The starting design is an antibody Fv set against an archaeal holo-[acyl-carrier-protein] synthase. Its heavy-chain CDR-H3 lies along an exposed strand of the target and the loop that follows, while the light chain reaches neighbouring helices.

Target sequence: MITIGVDIESVTRFRNIPLNENKEFYERVFTQKEIAYCTSKASPAQHFASRFCAKEACVKALLQHDPTWKLDLKHIEVRNDKHGRPSIKVVENTDIELAISMSHSLDTAIATVLATRGKK

Starting design: VH: EVQLVESGGGLVRPGRSLRLSCTVSGFTFSKYSMSWVRQAPGKGLEWISFIRRKSQGLTKEYAASVKGRFTISRDDSKNIAYLQMNSLKTEDTAVYYCTRLLQILTPDYSTYVMEVWGQGTTVTVSS VL: DIQMTQSPSSLSASVGDRVTITCRTSQDISEDLAWYQQKPGKAPKLLIFDATLLQTGVPSRFSGSGSGTVFTLTISSLQPEDFAAYYCQQYRRTPWTFGQGTRLEIK

The predicted pose of the binder on its target:
């Protein structure tokens, strides 16, 4: 069974809640690796918005497999390889494999997550 | 409230057998993989074995020190994990803890962390 | 097998002090490292996993850092209840292995 989640976010939302004034929000939602990655970029807000989209899309895809899960956004970590390709690490007792695609424009971020059962 | 309660420890002579039980409550046992860890008196911690949950095929792994002598198992209908310990040695003297595992799924593999621990049960193997 | 070496083995400190415990691994374990606290006569308690993620219910004065082969546990301001043994543990590959422990004692 394959499930899909999609999420879209305004980049301006994240410009309006900068990290240095909203540390508790960012630390509750994002891992230290995600914060380090996003703050190393020219436009941190775009990258935070994209990761938030990815986490929300991941939750939507996973809840279709089991609606009883209580999923914490900090336990869903978006990573990029040396070529910039995104992937997801999740802290949850599941056999579900995740695939992700992310994109953004100047003011909009989108992420799509596929969740498939039956892998390691 | 999540609880893990070990039982079945005691004093036994070398070469004998003992079965430990870990009775769990406060969560859906069948959704979790389980592990055993031991701690010899005044020593550090040693992982012994784990058993994967049923949806992962109930597969088992053992530390070399106990492989062939110990058997981990579980009964999901009774909410109990077991450690059957055969051919006990004095080196097996320890407090034995059961643990509930939290899975971490990465893009390339999955692994587990010992999220919740029982209080432990003491096994003493002595002549 | 992956060897885990903690330093220091023993440490004396006062309430309010900042304390750092280091764990070194014989192989790259990425972020697959946990920290446990164990009080005398009690079971270990998970503090941190994935090198930096704080377990639910653990005070924010505890933090973890590191990746690869060197990791640290930091307690920013010691409280009376923090005097205990601390263990690092890798879960990258079986056999899962622990550091030898660090005893944190009141000065």
């Amino acid at each position: 069974m394959i499930t899909i989640g999609v999420d879209i976010e305004s980049v301006t939302r994240f410009r309006n809640i900068p990290l240095n004034e909203n540390k508790e929000f960012y630390e509750r939602v994002f891992t230290q690796k995600e914060i380090a990655y996003c703050t190393s970029k020219a436009s941190p807000a775009q990258h935070f918005a994209s990761r938030f989209c990815a986490k929300e899309a991941c939750v939507k895809a996973l809840l279709q497999h089991d609606p009883t899960w209580k999923l914490d956004l900090k336990h869903i970590e978006v990573r990029n390889d040396k070529h910039g390709r995104p992937s997801i690490k999740v802290v949850e007792n599941t056999d579900i494999e995740l695939a992700i695609s992310m994109s953004h424009s100047l003011d909009t971020a989108i992420a799509t997550v596929l969740a498939t059962r039956g892998k390691k | 409230e999540v609880q893990l309660v070990e039982s079945g420890g005691g004093l036994v002579r070398p070469g004998r057998s003992l079965r430990l039980s870990c009775t769990v409550s406060g969560f859906t046992f069948s959704k979790y993989s389980m592990s055993w860890v031991r701690q010899a008196p005044g020593k550090g911690l040693e992982w012994i074995s784990f058993i994967r949950r049923k949806s992962q095929g109930l597969t088992k792994e053992y530390a070399a020190s106990v492989k062939g002598r110990f058997t981990i198992s579980r009964d999901d209908s009774k909410n109990i994990a077991y450690l059957q310990m055969n051919s006990l040695k004095t080196e097996d003297t320890a407090v034995y803890y059961c643990t509930r595992l939290l899975q971490i799924l990465t893009p390339d593999y999955s692994t587990y962390v010992m999220e919740v621990w029982g209080q432990g049960t003491t096994v003493t193997v002595s002549s | 097998d992956i060897q885990m070496t903690q330093s220091p083995s023993s440490l004396s400190a006062s309430v309010g002090d900042r304390v750092t415990i280091t764990c070194r691994t014989s192989q790259d374990i990425s972020e697959d490292l946990a920290w446990y606290q164990q009080k005398p006569g009690k079971a270990p308690k998970l503090l941190i996993f994935d090198a930096t993620l704080l377990q639910t219910g653990v005070p924010s004065r505890f933090s973890g850092s590191g990746s690869g082969t060197v990791f640290t546990l930091t307690i920013s301001s010691l409280q009376p209840e923090d005097f205990a043994a601390y263990y690092c543990q890798q879960y990258r590959r079986t056999p899962w292995t622990f550091g030898q422990g660090t005893r944190l004692e009141i000065k």

All structures and binding outcomes here are computed, not measured. Residues are numbered sequentially along each chain.

Heavy-chain Gln103 and Leu105 make backbone hydrogen bonds with target Glu92 and Val90. Around them, salt bridges join heavy-chain Lys31 to target Asp66, heavy-chain Arg53 to target Asp95, light-chain Glu31 to target Lys33 and Arg79, and light-chain Asp50 to target Lys89. Each mutant is compared with the template, the best design so far.

True or false: a mutant with heavy-chain lysine 31 to asparagine, light-chain threonine 52 to leucine and light-chain leucine 53 to glutamine is predicted to outbind the template.

Prediction: False, it falls far short. No reliable pose emerges. Neutral asparagine cannot keep the CDR-H1 salt bridge to target Asp66, and the CDR-L2 replacements alter side chains resting on target Gln32 and Lys74. Their separate effects are unknown.

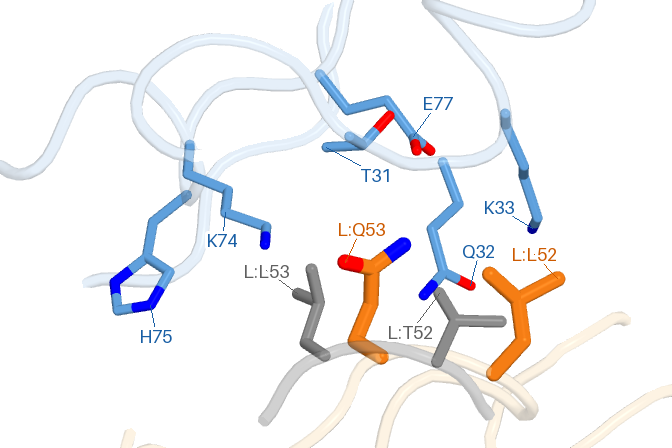
Light-chain threonine 52 to leucine and leucine 53 to glutamine near target Gln32 and Lys74, with old side chains gray, new ones orange and the target blue. Throughout, dashed lines are the polar contacts of just the one model drawn; the text follows the consensus of the predictions, so the two can differ.

What happens to predicted affinity with heavy-chain leucine 101 to proline, heavy-chain threonine 106 to isoleucine and light-chain aspartate 32 to glutamate?

Prediction: It falls sharply, and the pose becomes uncertain. In the template, heavy-chain Thr106 lies against target Lys89, while heavy-chain Leu101 and light-chain Asp32 only graze target Asn93 and Lys89, respectively. Proline restricts the backbone and may distort CDR-H3, though any of the three could be responsible.

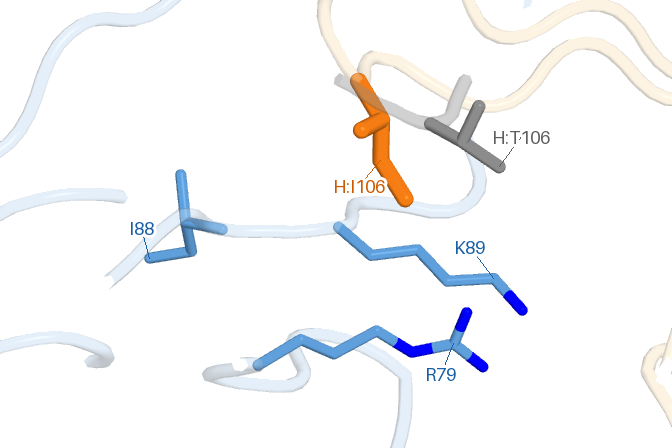
Heavy-chain threonine 106 to isoleucine near target Arg79, Ile88 and Lys89.

Where does a mutant with heavy-chain tyrosine 32 to isoleucine, light-chain aspartate 50 to asparagine and light-chain threonine 52 to isoleucine stand in predicted binding?

Prediction: Far behind the template, with no dependable placement. The replacements remove a CDR-H1 ring from target Asn93, neutralize the partner of target Lys89 and enlarge the side chain at target Gln32. Any relief of repulsion between light-chain Asp50 and nearby target Glu77 apparently cannot compensate.

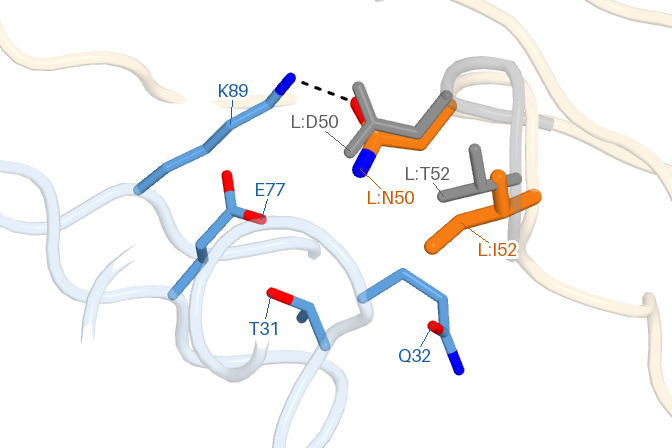
Light-chain aspartate 50 to asparagine and threonine 52 to isoleucine near target Gln32, Glu77 and Lys89.

Do heavy-chain arginine 53 to serine, leucine 101 to histidine and leucine 102 to tyrosine make a weaker predicted binder?

Prediction: Yes, much weaker, and its position is unresolved. Serine lacks the reach and charge with which this CDR-H2 arginine meets target Asn93 and Asp95. In CDR-H3, rings replace one leucine brushing target Asn93 and another nestled against target Val91, possibly adding crowding.

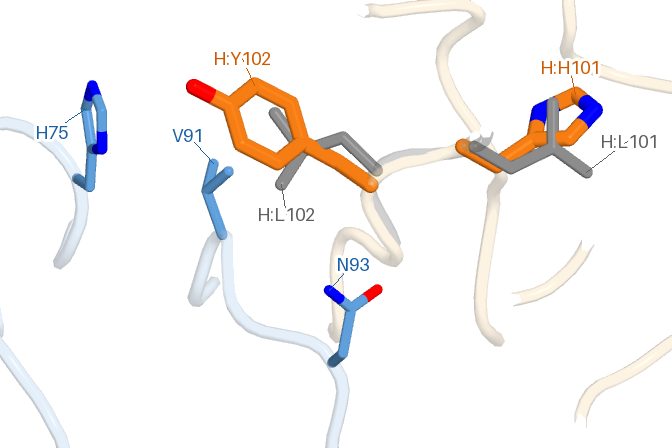
Heavy-chain leucine 101 to histidine and leucine 102 to tyrosine, overlaid on the template's pose near target His75, Val91 and Asn93.

Does light-chain threonine 52 to asparagine impair predicted binding?

Prediction: Yes, severely. Threonine sits against target Gln32, and with asparagine the complex has no trustworthy pose. The small, branched shape may matter, since the leucine and isoleucine mutants also fare poorly, albeit alongside other replacements.

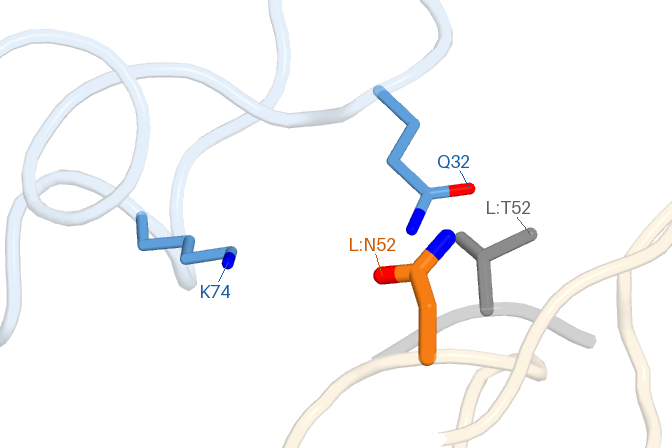
Light-chain threonine 52 to asparagine near target Gln32 and Lys74.

Is the modelled interaction likely to be reinforced by heavy-chain arginine 53 to threonine?

Prediction: No, it is greatly undermined, leaving the placement in doubt. Like serine, threonine is short and neutral. The likely cost is arginine's salt bridge to target Asp95, together with its packing against target Asn93.

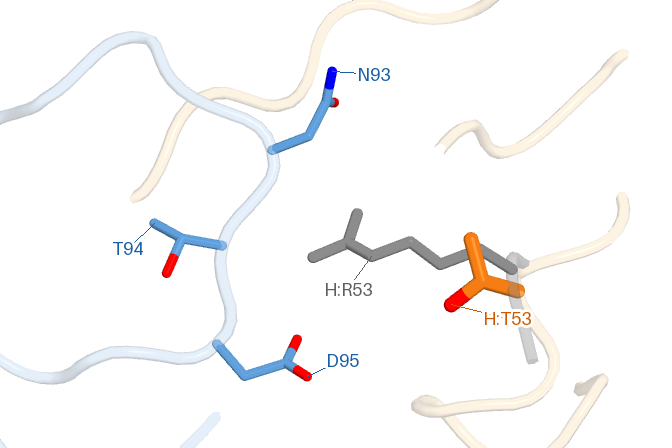
Heavy-chain arginine 53 to threonine, overlaid on the template's pose near target Asn93, Thr94 and Asp95.

True or false: the heavy-chain leucine 101 to phenylalanine mutant is predicted to outperform the template.

Prediction: False, it does far worse and finds no convincing pose. Leucine's slight contact with target Asn93 does not explain this. It may instead support the shape of CDR-H3, which would also fit the proline and histidine mutants.

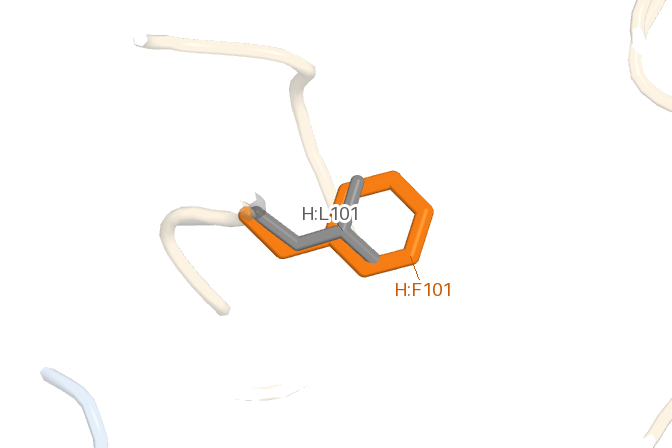
Heavy-chain leucine 101 to phenylalanine, overlaid on the template's pose, with no target residue close enough to draw.

What happens to predicted affinity when heavy-chain leucine 105 to valine is introduced?

Prediction: It rises, and this mutant becomes the template. Both residues pack against target Val90 and share a backbone hydrogen bond with it, so the contacts do not explain the gain. Valine's preference for an extended backbone may help CDR-H3 pair with the strand.

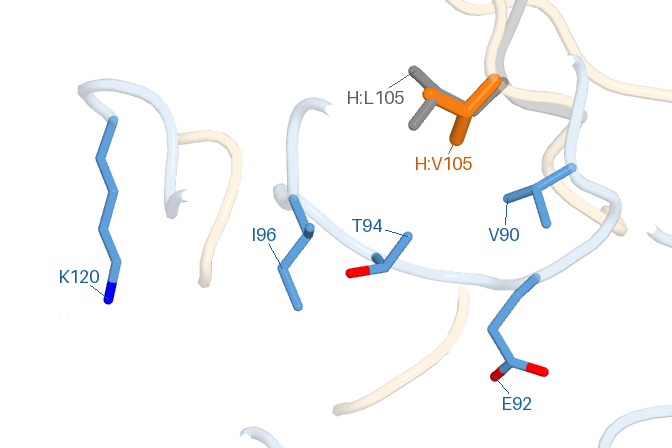
Heavy-chain leucine 105 to valine near target Val90, Glu92 and Ile96.

Where does predicted binding stand after heavy-chain serine 55 to glycine, light-chain serine 30 to glutamine and light-chain phenylalanine 49 to tyrosine?

Prediction: Far behind the template's, without a settled pose. Glycine removes the CDR-H2 hydroxyl that bonds to target Asp95, and tyrosine adds a polar group to a framework ring touching hydrophobic target Val91. Either could hurt, as could the change at light-chain Ser30, although it has no steady contact.

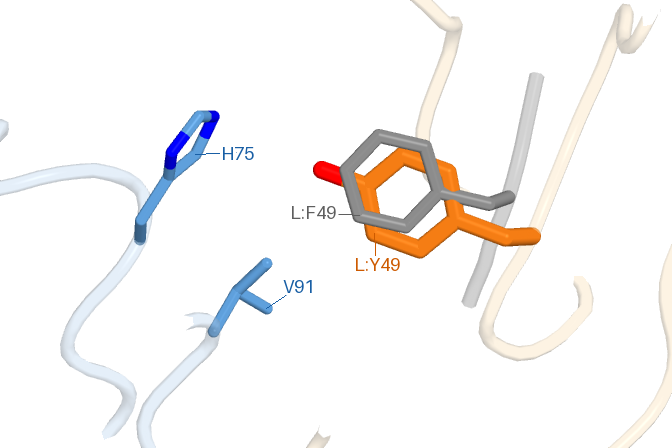
Light-chain phenylalanine 49 to tyrosine near target His75 and Val91.

Does light-chain aspartate 50 to proline make the binder weaker in the prediction?

Prediction: Yes, far weaker, with no credible placement. Proline gives up the salt bridge to target Lys89, as asparagine does, and may also strain CDR-L2. The acid seems worth keeping despite its closeness to target Glu77.

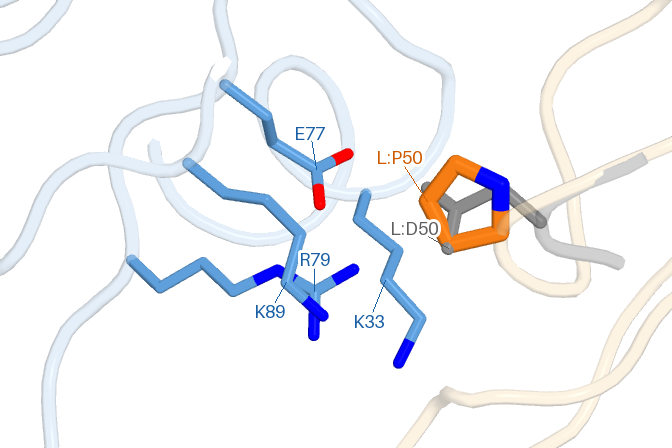
Light-chain aspartate 50 to proline near target Glu77, Arg79 and Lys89.

Does light-chain leucine 53 to phenylalanine impair predicted binding?

Prediction: No, it stays about the same, and the template is kept. Leucine packs against target Lys74, while the larger ring also reaches target Thr31 and His75. Heavy-chain Ile104, however, loses contact with target Val91, so gains and losses may cancel.

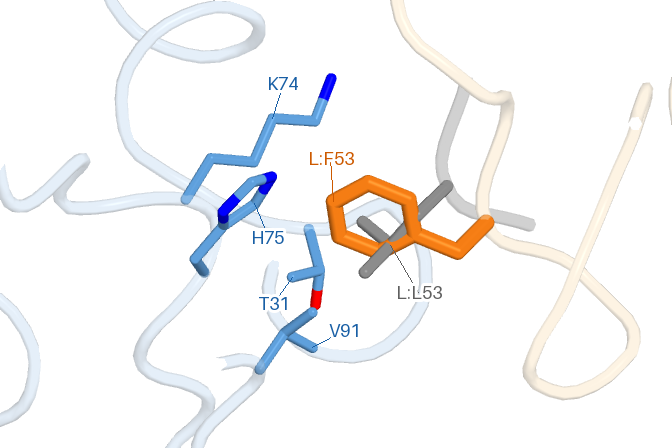
Light-chain leucine 53 to phenylalanine near target Thr31, Lys74 and His75.

Are heavy-chain lysine 31 to histidine, serine 55 to tyrosine and valine 105 to alanine likely to reinforce the modelled interaction?

Prediction: No, they undermine it heavily, and the pose is unclear. Mostly neutral histidine is a poor partner for target Asp66, tyrosine is bulky for serine's place at target Asp95, and alanine offers target Val90 little surface. None can be singled out.

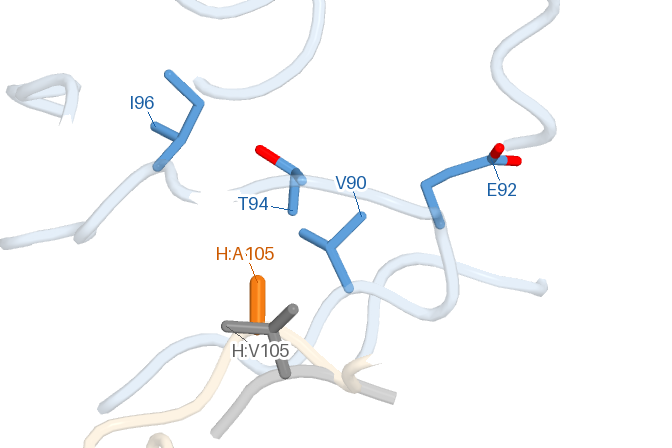
Heavy-chain valine 105 to alanine near target Val90, Glu92 and Ile96.

True or false: the heavy-chain serine 55 to threonine mutant is predicted to bind better than the template.

Prediction: False, the two roughly tie, and the template stays. Serine's hydrogen bond to target Asp95 gives way to faint contacts with target Asp95 and Lys120. Heavy-chain Lys31 also loses its salt bridge, and heavy-chain Arg53 a hydrogen bond to the backbone of target Thr94. These three bonds appear dispensable here.

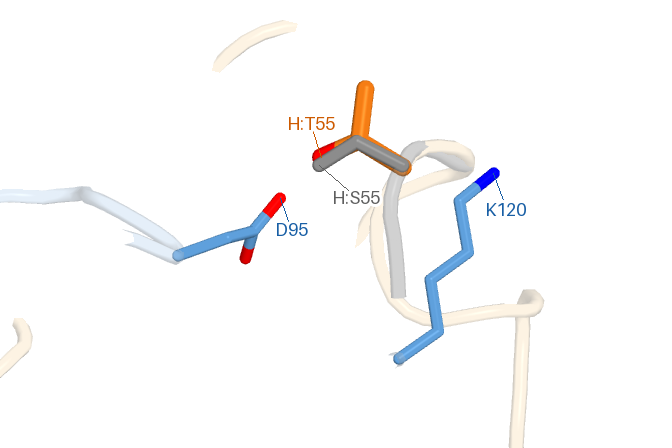
Heavy-chain serine 55 to threonine near target Asp95 and Lys120.

What happens to predicted affinity with heavy-chain leucine 101 to valine, light-chain aspartate 32 to serine and light-chain phenylalanine 49 to isoleucine?

Prediction: It drops steeply, and no pose is well supported. The mutant loses the ring against target Val91 and a CDR-L1 acid at the edge of target Lys89. It also changes the possibly structural CDR-H3 leucine, so the cause is ambiguous.

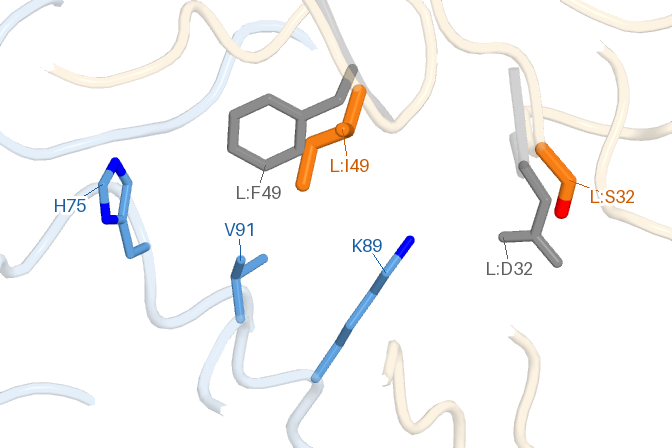
Light-chain phenylalanine 49 to isoleucine and aspartate 32 to serine near target His75, Lys89 and Val91.

Where does a mutant with heavy-chain valine 105 to lysine, light-chain serine 30 to aspartate and light-chain threonine 94 to serine stand in predicted binding?

Prediction: Ahead of the template, which it replaces. Lysine keeps the backbone bond to target Val90 but trades packing there for packing and a salt bridge with target Glu97. The aspartate gains light contact with positively charged target Lys33 and Arg79, while CDR-L3 position 94 has no steady contact before or after. Better charge matching is plausible, but no replacement is tested alone.

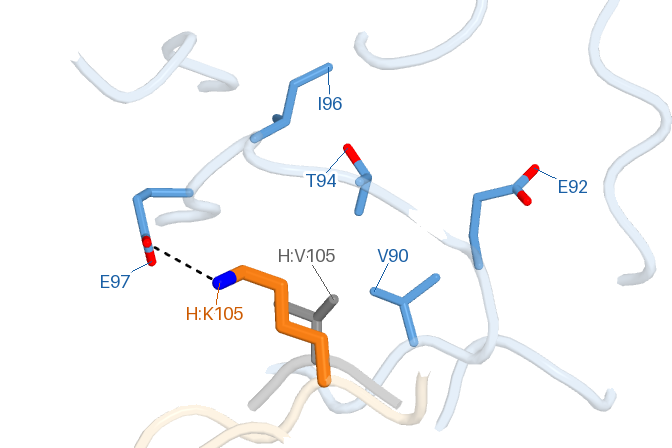
Heavy-chain valine 105 to lysine near target Val90, Ile96 and Glu97.

Do heavy-chain leucine 102 to phenylalanine, isoleucine 104 to alanine and threonine 106 to isoleucine make a weaker predicted binder?

Prediction: Yes, far weaker, with its placement undetermined. The original CDR-H3 side chains together cover target Lys89 and Val91. Enlarging two and trimming the middle one probably spoils that fit.

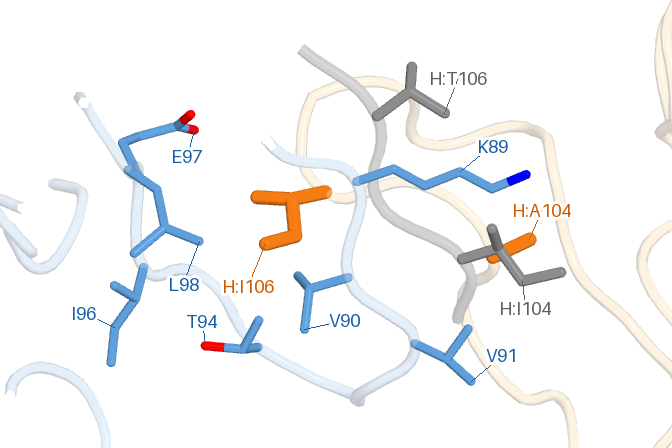
Heavy-chain isoleucine 104 to alanine and threonine 106 to isoleucine, overlaid on the template's pose near target Lys89, Val90 and Val91.

The best design therefore carries heavy-chain Lys105 with light-chain Asp30 and Ser94. It is predicted to bind far better than the start, with moderate confidence in its interface.

Final design: VH: EVQLVESGGGLVRPGRSLRLSCTVSGFTFSKYSMSWVRQAPGKGLEWISFIRRKSQGLTKEYAASVKGRFTISRDDSKNIAYLQMNSLKTEDTAVYYCTRLLQIKTPDYSTYVMEVWGQGTTVTVSS VL: DIQMTQSPSSLSASVGDRVTITCRTSQDIDEDLAWYQQKPGKAPKLLIFDATLLQTGVPSRFSGSGSGTVFTLTISSLQPEDFAAYYCQQYRRSPWTFGQGTRLEIK

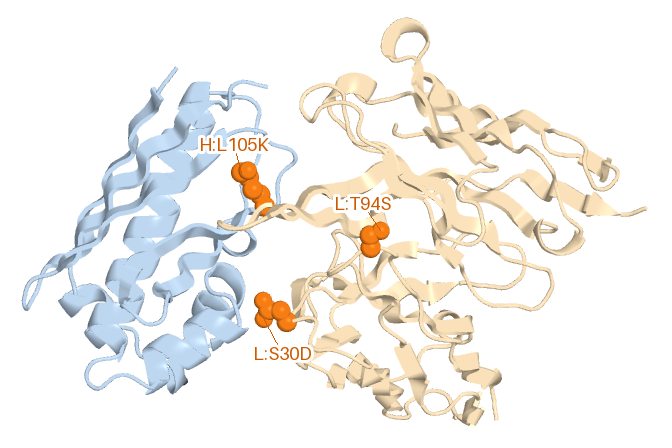
The final complex, with the target pale blue, the binder pale orange and side chains that differ from the start as orange spheres.

The predictions favor a CDR-H3 that pairs its backbone with target Val90 and Glu92, with heavy-chain Leu102, Ile104 and Thr106 and light-chain Phe49 covering target Lys89 and Val91. Heavy-chain position 105 does well with valine against target Val90 or, in the final combination, lysine reaching target Glu97.

Around this core, they favor opposite charges: heavy-chain Arg53 for target Asp95, light-chain Asp50 for target Lys89, and light-chain Glu31, perhaps aided by Asp30, for target Lys33 and Arg79. The bridge to target Asp66, absent from the final design, seems optional. Heavy-chain position 55 accepts serine or threonine, and light-chain position 53 leucine or phenylalanine. The predictions argue against short neutral residues at heavy-chain 53, proline at light-chain 50, and disturbing light-chain Thr52 or heavy-chain Leu101, however modest their contacts look.